# Tuning a minibinder against a NifU-like protein

The surface covered by this 70-residue minibinder consists of the exposed edge of a β-strand, nonpolar side chains from nearby helices, and a stretch of loop. It belongs to the NIF system FeS cluster assembly NifU N-terminal domain-containing protein of Salinisphaera sp. Q1T1-3. All structures and binding effects here were computed, not measured, and may be mistaken.

Target sequence: MTGRSPVMAHFLAPAHARCDVDSDQWHADAVIETPGADARGRLFLRVDDQGRLTAAFAAYGPPVVIAVLDGLCARVSGQTVASAQSLMPNDIEQAFCLSATQRYAAVMAIDVLAKALSNLGR

Starting binder: MKEFETGGFKIEVDEDEKFIIVRIFYKGNESRMKVDKKDKSKLRKLYEMLVGNFELPKEIQEFLEKALKQ

Here is the predicted structure of the unmutated complex.
């Protein structure tokens, strides 16, 4: 038995976290805030010559926000833009077993993804 | 206010009149948890998360245990 929820696993080992926001490798980024949760997330995207995404993030907020953004990046990396556009908040909610009070983090994640994807095109 | 480092995390524990505030910094991210001292259910969950995932200095552990007892 693992002993850890998906939220805690991603929070304690965020593989897609970045602290260097000025790197020129990224093709698009976006920011989303949820002031009522004291939460902010920034998502960075790059597209390779095969049309596949690489994603990373920087955030502050409750542990669930960091965990969900890391999980979003893991799911999006290696995907096409079209595939990434099909992700819905419920996919995140189910993958992380989010409670009702945590559901906002899935909405934040999908909203920031949609925003960053739109910035890739122009 | 108290702070310590463990396993690459920097953890700050603070209090004001109403709240206990924990900030966890890791890989450029900051996580904040703010718990009303009167909400003992949430305070116990915060305590259990911290002791279950981090090696807390004795001083910090005793501070949190004292807050749970009142």
């Amino acid at each position: 038995m693992t002993g850890r929820s998906p939220v805690m696993a991603h929070f304690l080992a965020p593989a897609h976290a970045r602290c260097d926001v000025d790197s020129d490798q990224w093709h698009a980024d976006a920011v989303i805030e949820t002031p009522g949760a004291d939460a902010r997330g920034r998502l960075f995207l790059r597209v390779d010559d095969q049309g596949r995404l690489t994603a990373a993030f920087a955030a502050y907020g409750p542990p669930v926000v960091i965990a969900v953004l890391d999980g979003l990046c893991a799911r999006v990396s290696g995907q096409t833009v079209a595939s990434a556009q099909s992700l819905m908040p419920n996919d995140i909610e189910q993958a992380f077993c989010l409670s009702a009070t945590q559901r906002y983090a899935a909405v934040m994640a999908i909203d920031v993804l949609a925003k960053a994807l739109s910035n890739l095109g122009r | 206010m108290k702070e310590f480092e463990t396993g690459g995390f920097k953890i700050e524990v603070d209090e004001d009149e109403k709240f206990i505030i924990v900030r966890i910094f890791y890989k450029g991210n900051e996580s904040r948890m703010k718990v009303d001292k009167k909400d003992k259910s949430k305070l116990r969950k915060l305590y259990e998360m911290l002791v279950g995932n981090f090696e807390l200095p004795k001083e910090i552990q005793e501070f949190l245990e004292k807050a749970l007892k009142q």

The binder's fourth strand paired with the target's backbone at Ala59 and Gly61, while its helix lay against the target's Met8 and Leu12. Each variant was made by mutating the incumbent, the best binder so far, and was compared with it.

## 1. S31L

The binder's Ser31, in the fourth strand, touched the target's Phe11 and hydrogen-bonded to the Gly61 backbone. With leucine there, predicted affinity was lower, and no reliable pose emerged. Leucine lacks a hydroxyl and may be too bulky for a site so close to the paired backbones.

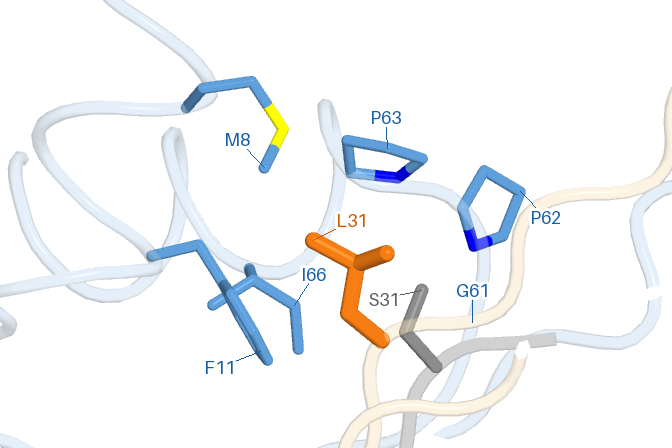
S31L near the target's Phe11 and Gly61, with the old side chain gray, the new one orange and target residues blue. In every panel, a dashed line is a polar contact in that particular model; the description keeps to bonds found in a majority of the models.

## 2. S31L/R32E

Here the Ser31 mutation was joined by one at neighboring Arg32, which formed a salt bridge with the target's Asp38 and paired with Gly61. The result was a large predicted loss, without a dependable pose. Since S31L alone cost less, glutamate probably added harm by facing Asp38 with a like charge.

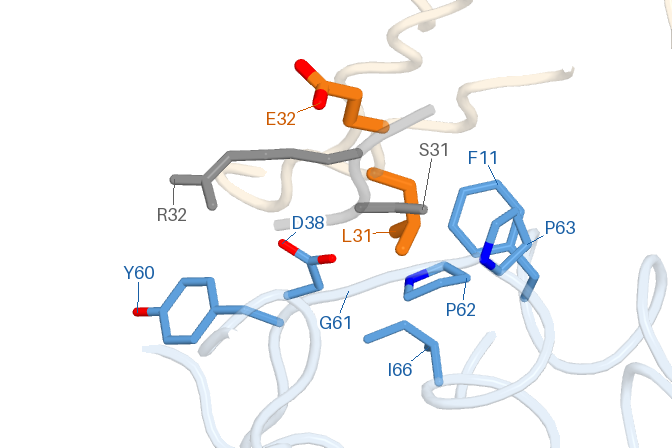
S31L/R32E with the target's Phe11, Asp38 and Gly61.

## 3. N53F

Asn53, on the binder's helix, rested against the target's Leu12. The calculation disfavored phenylalanine and could not place the binder with confidence. A ring might seem a natural partner for leucine, but there may have been too little room.

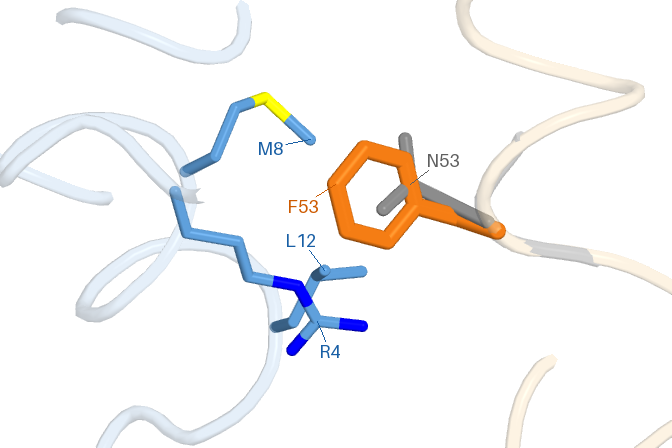
N53F, overlaid on the earlier design's pose, near the target's Arg4, Met8 and Leu12.

## 4. Y26I

Tyr26, in the binder's third strand, lay against the target's Pro14. Isoleucine left predicted affinity essentially unchanged and was not kept. It preserved the Pro14 contact, although the binder's Glu30 lost its backbone bond to the target's Ala59. In this setting, a branched nonpolar side chain apparently sufficed.

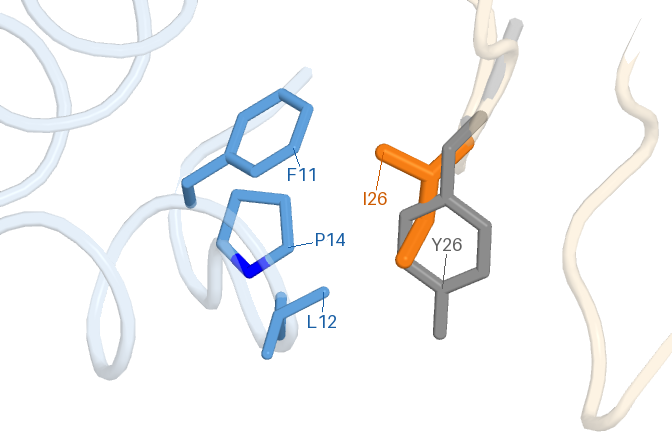
Y26I beside the target's Phe11, Leu12 and Pro14.

## 5. E30R/M49Q

The binder's Glu30 paired with the target's Ala59 and Gly61 and leaned on Tyr60, while Met49, in the helix, met the target's Met8. The modelled interface deteriorated, leaving no trustworthy pose. Either the charge reversal or the more polar helix residue could have been responsible.

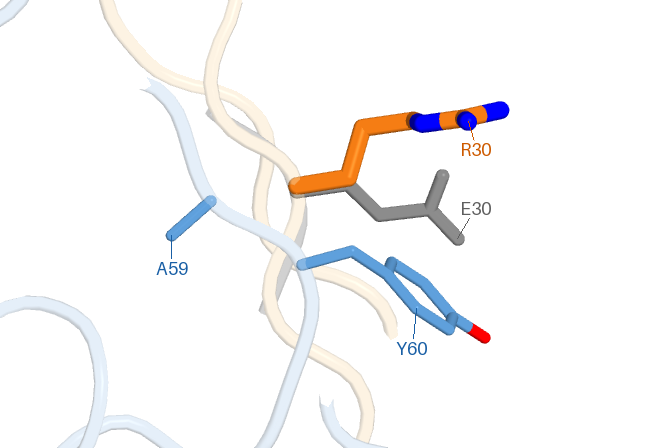
E30R, from this pair of mutations, near the target's Ala59 and Tyr60.

## 6. N29A

Asn29, at the start of the binder's fourth strand, hydrogen-bonded to the target's Ala59 backbone and touched Ile66. Alanine was predicted to boost binding, and this variant became the incumbent. Ala29 nestled against the target's Phe57 and Ile66, and the binder's Gly28 gained backbone bonds to Arg18 and Ala59. A small nonpolar side chain probably suited this hydrophobic spot and let the backbones approach, extending the pairing.

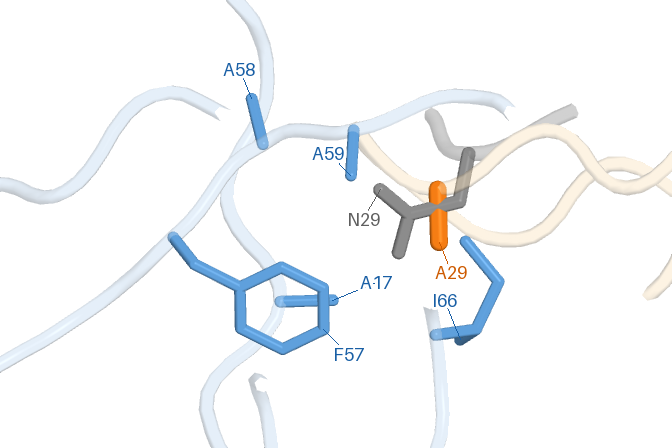
N29A among the target's Phe57, Ala59 and Ile66.

## 7. K27N

The binder's loop residue Lys27 lay along the target's Ala17 and Arg18. Asparagine made no clear difference to predicted binding, so lysine stayed. Asn27 touched Ala17 and hydrogen-bonded to its backbone, but the Arg18 contact went, as did the bond from the binder's Ser31 to Gly61. These changes may have cancelled out.

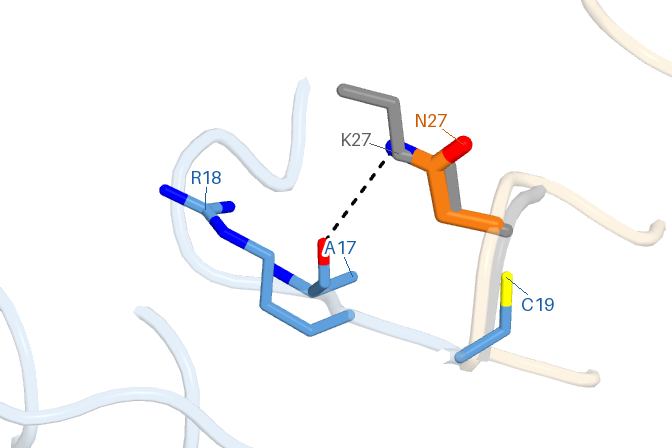
K27N beside the target's Ala17, Arg18 and Cys19.

## 8. K27P

The same Lys27, alongside the target's Ala17 and Arg18, was next mutated to proline. This brought a predicted loss. Pro27 touched the target's Cys19 instead, and although the binder's Tyr26 gained contacts with Phe11, Gly28 lost its backbone bond to Arg18. Proline restricts the backbone and probably reshaped a loop that had accommodated both lysine and asparagine.

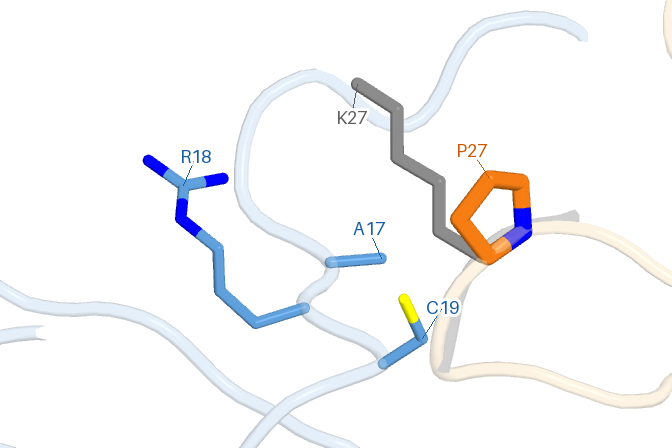
K27P with the target's Ala17, Arg18 and Cys19.

## 9. F9R

Phe9, in the binder's second strand, sat against the target's Leu12. With arginine the modelled interface improved, giving a new incumbent that carried N29A/F9R. Arg9 hydrogen-bonded to the Leu12 backbone, and the binder's Arg32 added bonds to the backbone of Ala37 and Asp38. The binder's Ile24 lost its Phe11 contact, and Ser31 its Gly61 bond. Position 9 may be exposed enough to prefer a polar side chain.

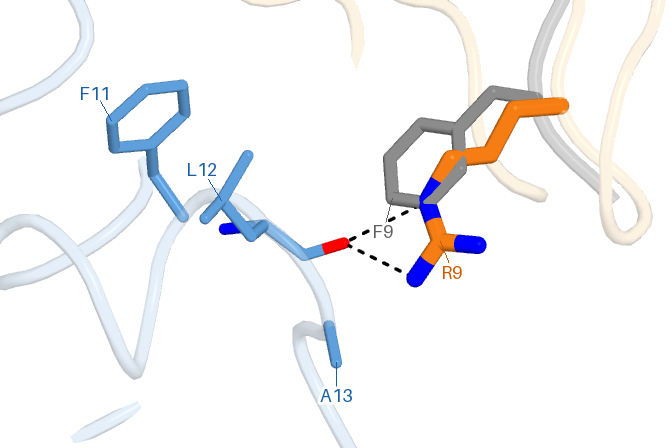
F9R near the target's Phe11, Leu12 and Ala13.

## 10. R9T

Threonine replaced the binder's Arg9, with its hydrogen bond to the target's Leu12 backbone. Predicted affinity held about level, and arginine was retained. Thr9 made no steady contact with the target, while the binder's Met49 reached Leu12. The arginine's hydrogen bond therefore seemed dispensable, and polarity may have mattered more.

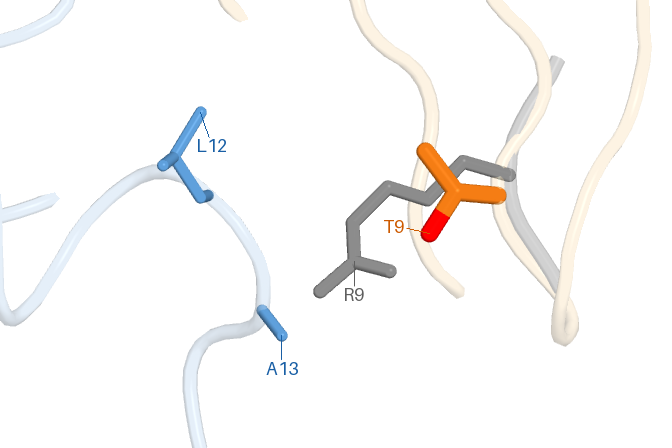
R9T beside the target's Leu12 and Ala13.

## 11. Y26V/R32Y

The binder's Tyr26 covered the target's Pro14, while Arg32 engaged Ala37, Asp38 and Gly61. Together, the mutations were predicted to diminish binding. Val26 still met Pro14, and Tyr32 bonded to the backbone of Asp38 and Gly61 and touched Pro62, but the salt bridge was gone. The lost charge is a plausible cause, though valine may have contributed.

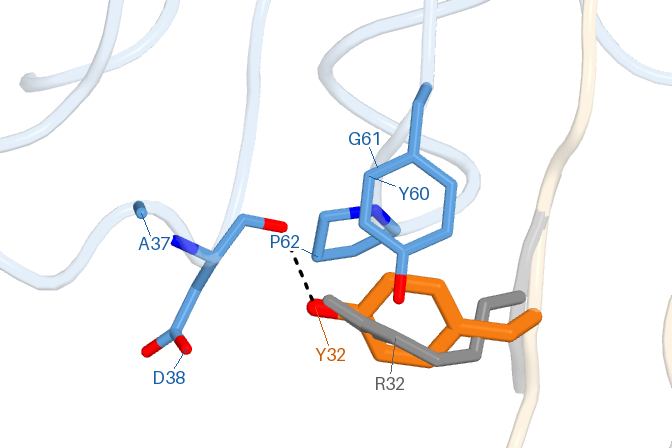
R32Y, from this pair, among the target's Ala37, Asp38, Gly61 and Pro62.

## 12. G28I/R32Q

Gly28, in the binder's loop, made a backbone bond to the target's Ala59, and Arg32 held the salt bridge to Asp38. Predicted affinity was far lower with the two mutations, and the pose became uncertain. Isoleucine cannot readily adopt many of glycine's turn conformations, and glutamine is uncharged, so both may have hurt.

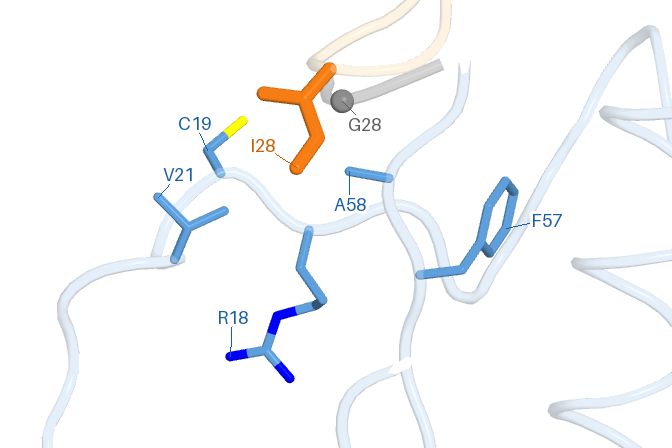
G28I, from this pair, near the target's Arg18, Cys19 and Phe57.

## 13. Y26I

The binder's Tyr26, still on the target's Pro14, was again mutated to isoleucine, now alongside Ala29 and Arg9. The modelled interface deteriorated sharply. Ile26 touched the target's Phe11, Leu12 and Pro14, and other contacts appeared, but the binder's Ala29 left Phe57 and Arg32 lost its bonds to the Ala37 and Asp38 backbone. Those lost contacts had arrived with N29A and F9R, which may explain why a once-neutral mutation was now costly.

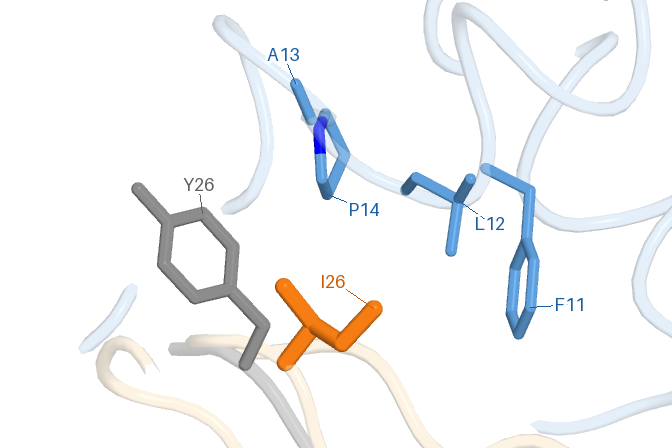
Y26I with the target's Phe11, Leu12, Ala13 and Pro14.

## 14. R9L

The binder's Arg9, bonded to the target's Leu12 backbone, was changed to leucine. The calculation disfavored this variant. Leu9 only grazed Leu12, presumably leaving a greasy side chain poorly buried. That fits polar arginine and threonine faring better here than phenylalanine or leucine.

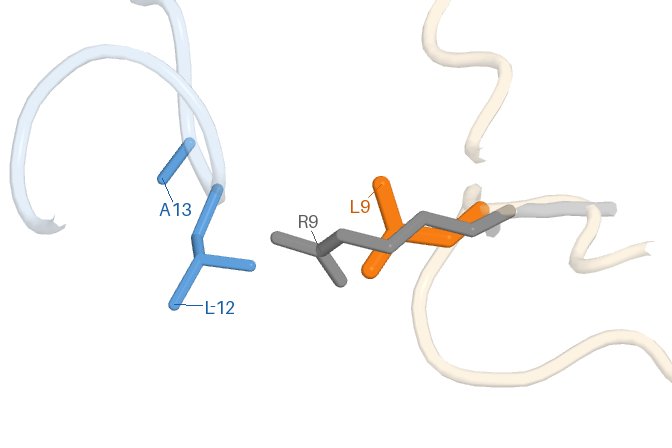
R9L next to the target's Leu12 and Ala13.

## 15. A29V/E30Q

The binder's Ala29 touched the target's Phe57 and Ile66, and Glu30 lay on Tyr60 while pairing with Ala59 and Gly61. A predicted loss followed. All these contacts survived and Val29 even reached the target's Ala17, so the contacts do not explain the result.

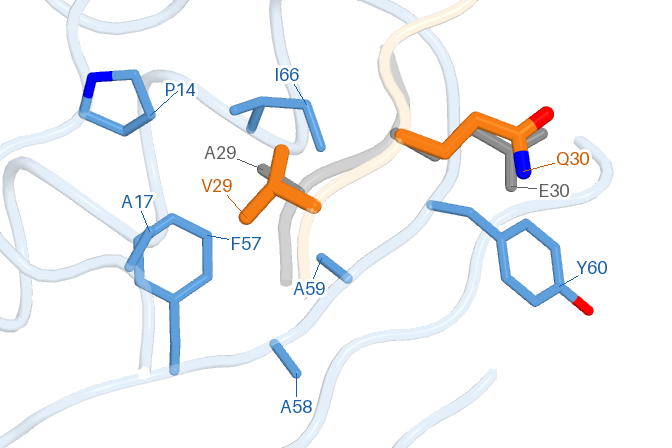
A29V/E30Q with the target's Ala17, Phe57, Tyr60 and Ile66.

## 16. R9I/R32L

Two binder arginines were mutated: Arg9, bonded to the target's Leu12, and Arg32, anchored at Ala37, Asp38 and Gly61. The pair was strongly disfavored by the calculation. Ile9 merely brushed Leu12 and Ala13, and Leu32 kept only the backbone pairing with Gly61. Losing the salt bridge probably compounded the cost of a nonpolar residue at position 9.

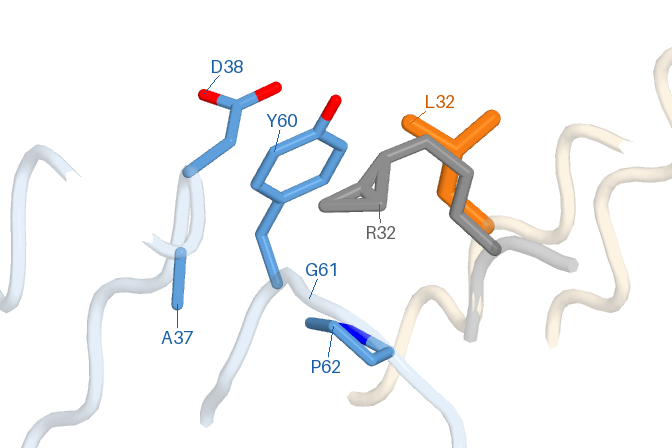
R32L, from this pair, near the target's Ala37, Asp38 and Gly61.

## 17. E12Q/E30V

The binder's Glu12, in the second strand, had no steady target contact, whereas Glu30 paired with the target's Ala59 and Gly61 and touched Tyr60. This variant gave a predicted gain and became the incumbent. Gln12 remained out of contact, Val30 kept glutamate's contacts, and the binder's Arg32 now also lay against Tyr60. Valine favors β-strands and suits an aromatic neighbor, but both mutations removed a negative charge, and neither can be credited alone.

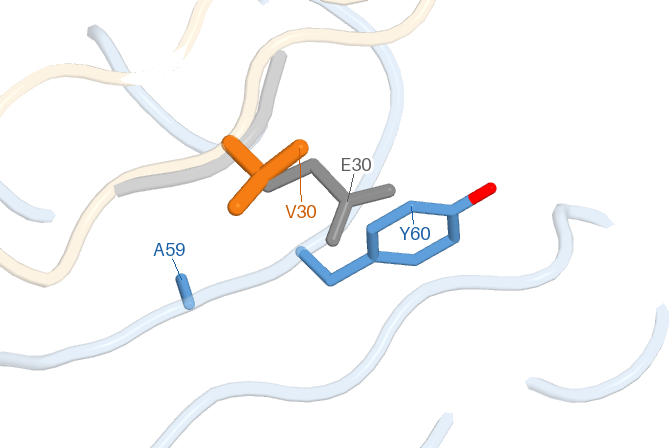
E30V, from this pair, beside the target's Ala59 and Tyr60.

## 18. R23K/I24P

In the binder's third strand, Arg23 lightly touched the target's Tyr60, and Ile24 skimmed Phe11. Predicted affinity fell with the mutations, and the incumbent stood. Both new residues stayed marginal; the binder's Ser31 regained its Gly61 bond, but Tyr26 lost contact with the target's Ala13. Proline lacks a backbone NH and may have disturbed the binder's sheet, though it was not tested alone.

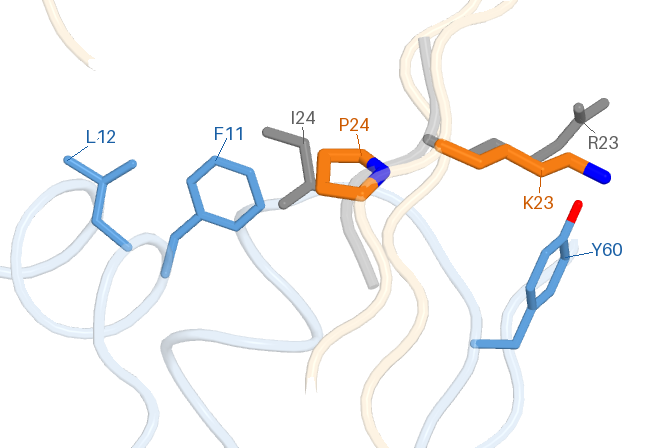
R23K/I24P near the target's Phe11, Leu12 and Tyr60.

## What the target wants from a binder

The best design was variant 17, carrying F9R/E12Q/N29A/E30V. Its predicted affinity was far higher than that of the starting binder, and its interface was modelled with confidence.

Final binder: MKEFETGGRKIQVDEDEKFIIVRIFYKGAVSRMKVDKKDKSKLRKLYEMLVGNFELPKEIQEFLEKALKQ

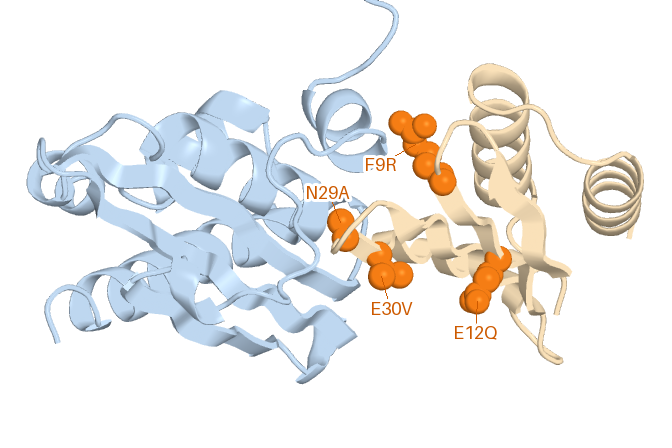
The final complex, with the target pale blue, the binder pale orange and the side chains that differ from the start as orange spheres.

The predictions favor an interface built on backbone pairing between binder positions 28 to 32 and the target's Ala59 and Gly61. Along that stretch they favor glycine at 28, small nonpolar alanine at 29 against Phe57 and Ile66, valine at 30 over Tyr60, serine at 31 by Phe11, and arginine at 32 opposite Asp38. The evidence for 28, 30 and 32 came only from paired mutations.

Around this core, the calculation prefers tyrosine at binder position 26 on the target's Pro14, lysine or asparagine at 27, and a polar residue at 9. The binder's Met33, Met49 and Phe54 supplied nonpolar cover for the target's Phe11 and Pro63, Met8, and Leu12, respectively, while Asn53 ended up hydrogen-bonded to the target's Arg4.

The predictions argue against bulky hydrophobic residues at binder positions 9, 31 and 53, proline at 27 and probably 24, and giving up the positive charge that faces the target's Asp38.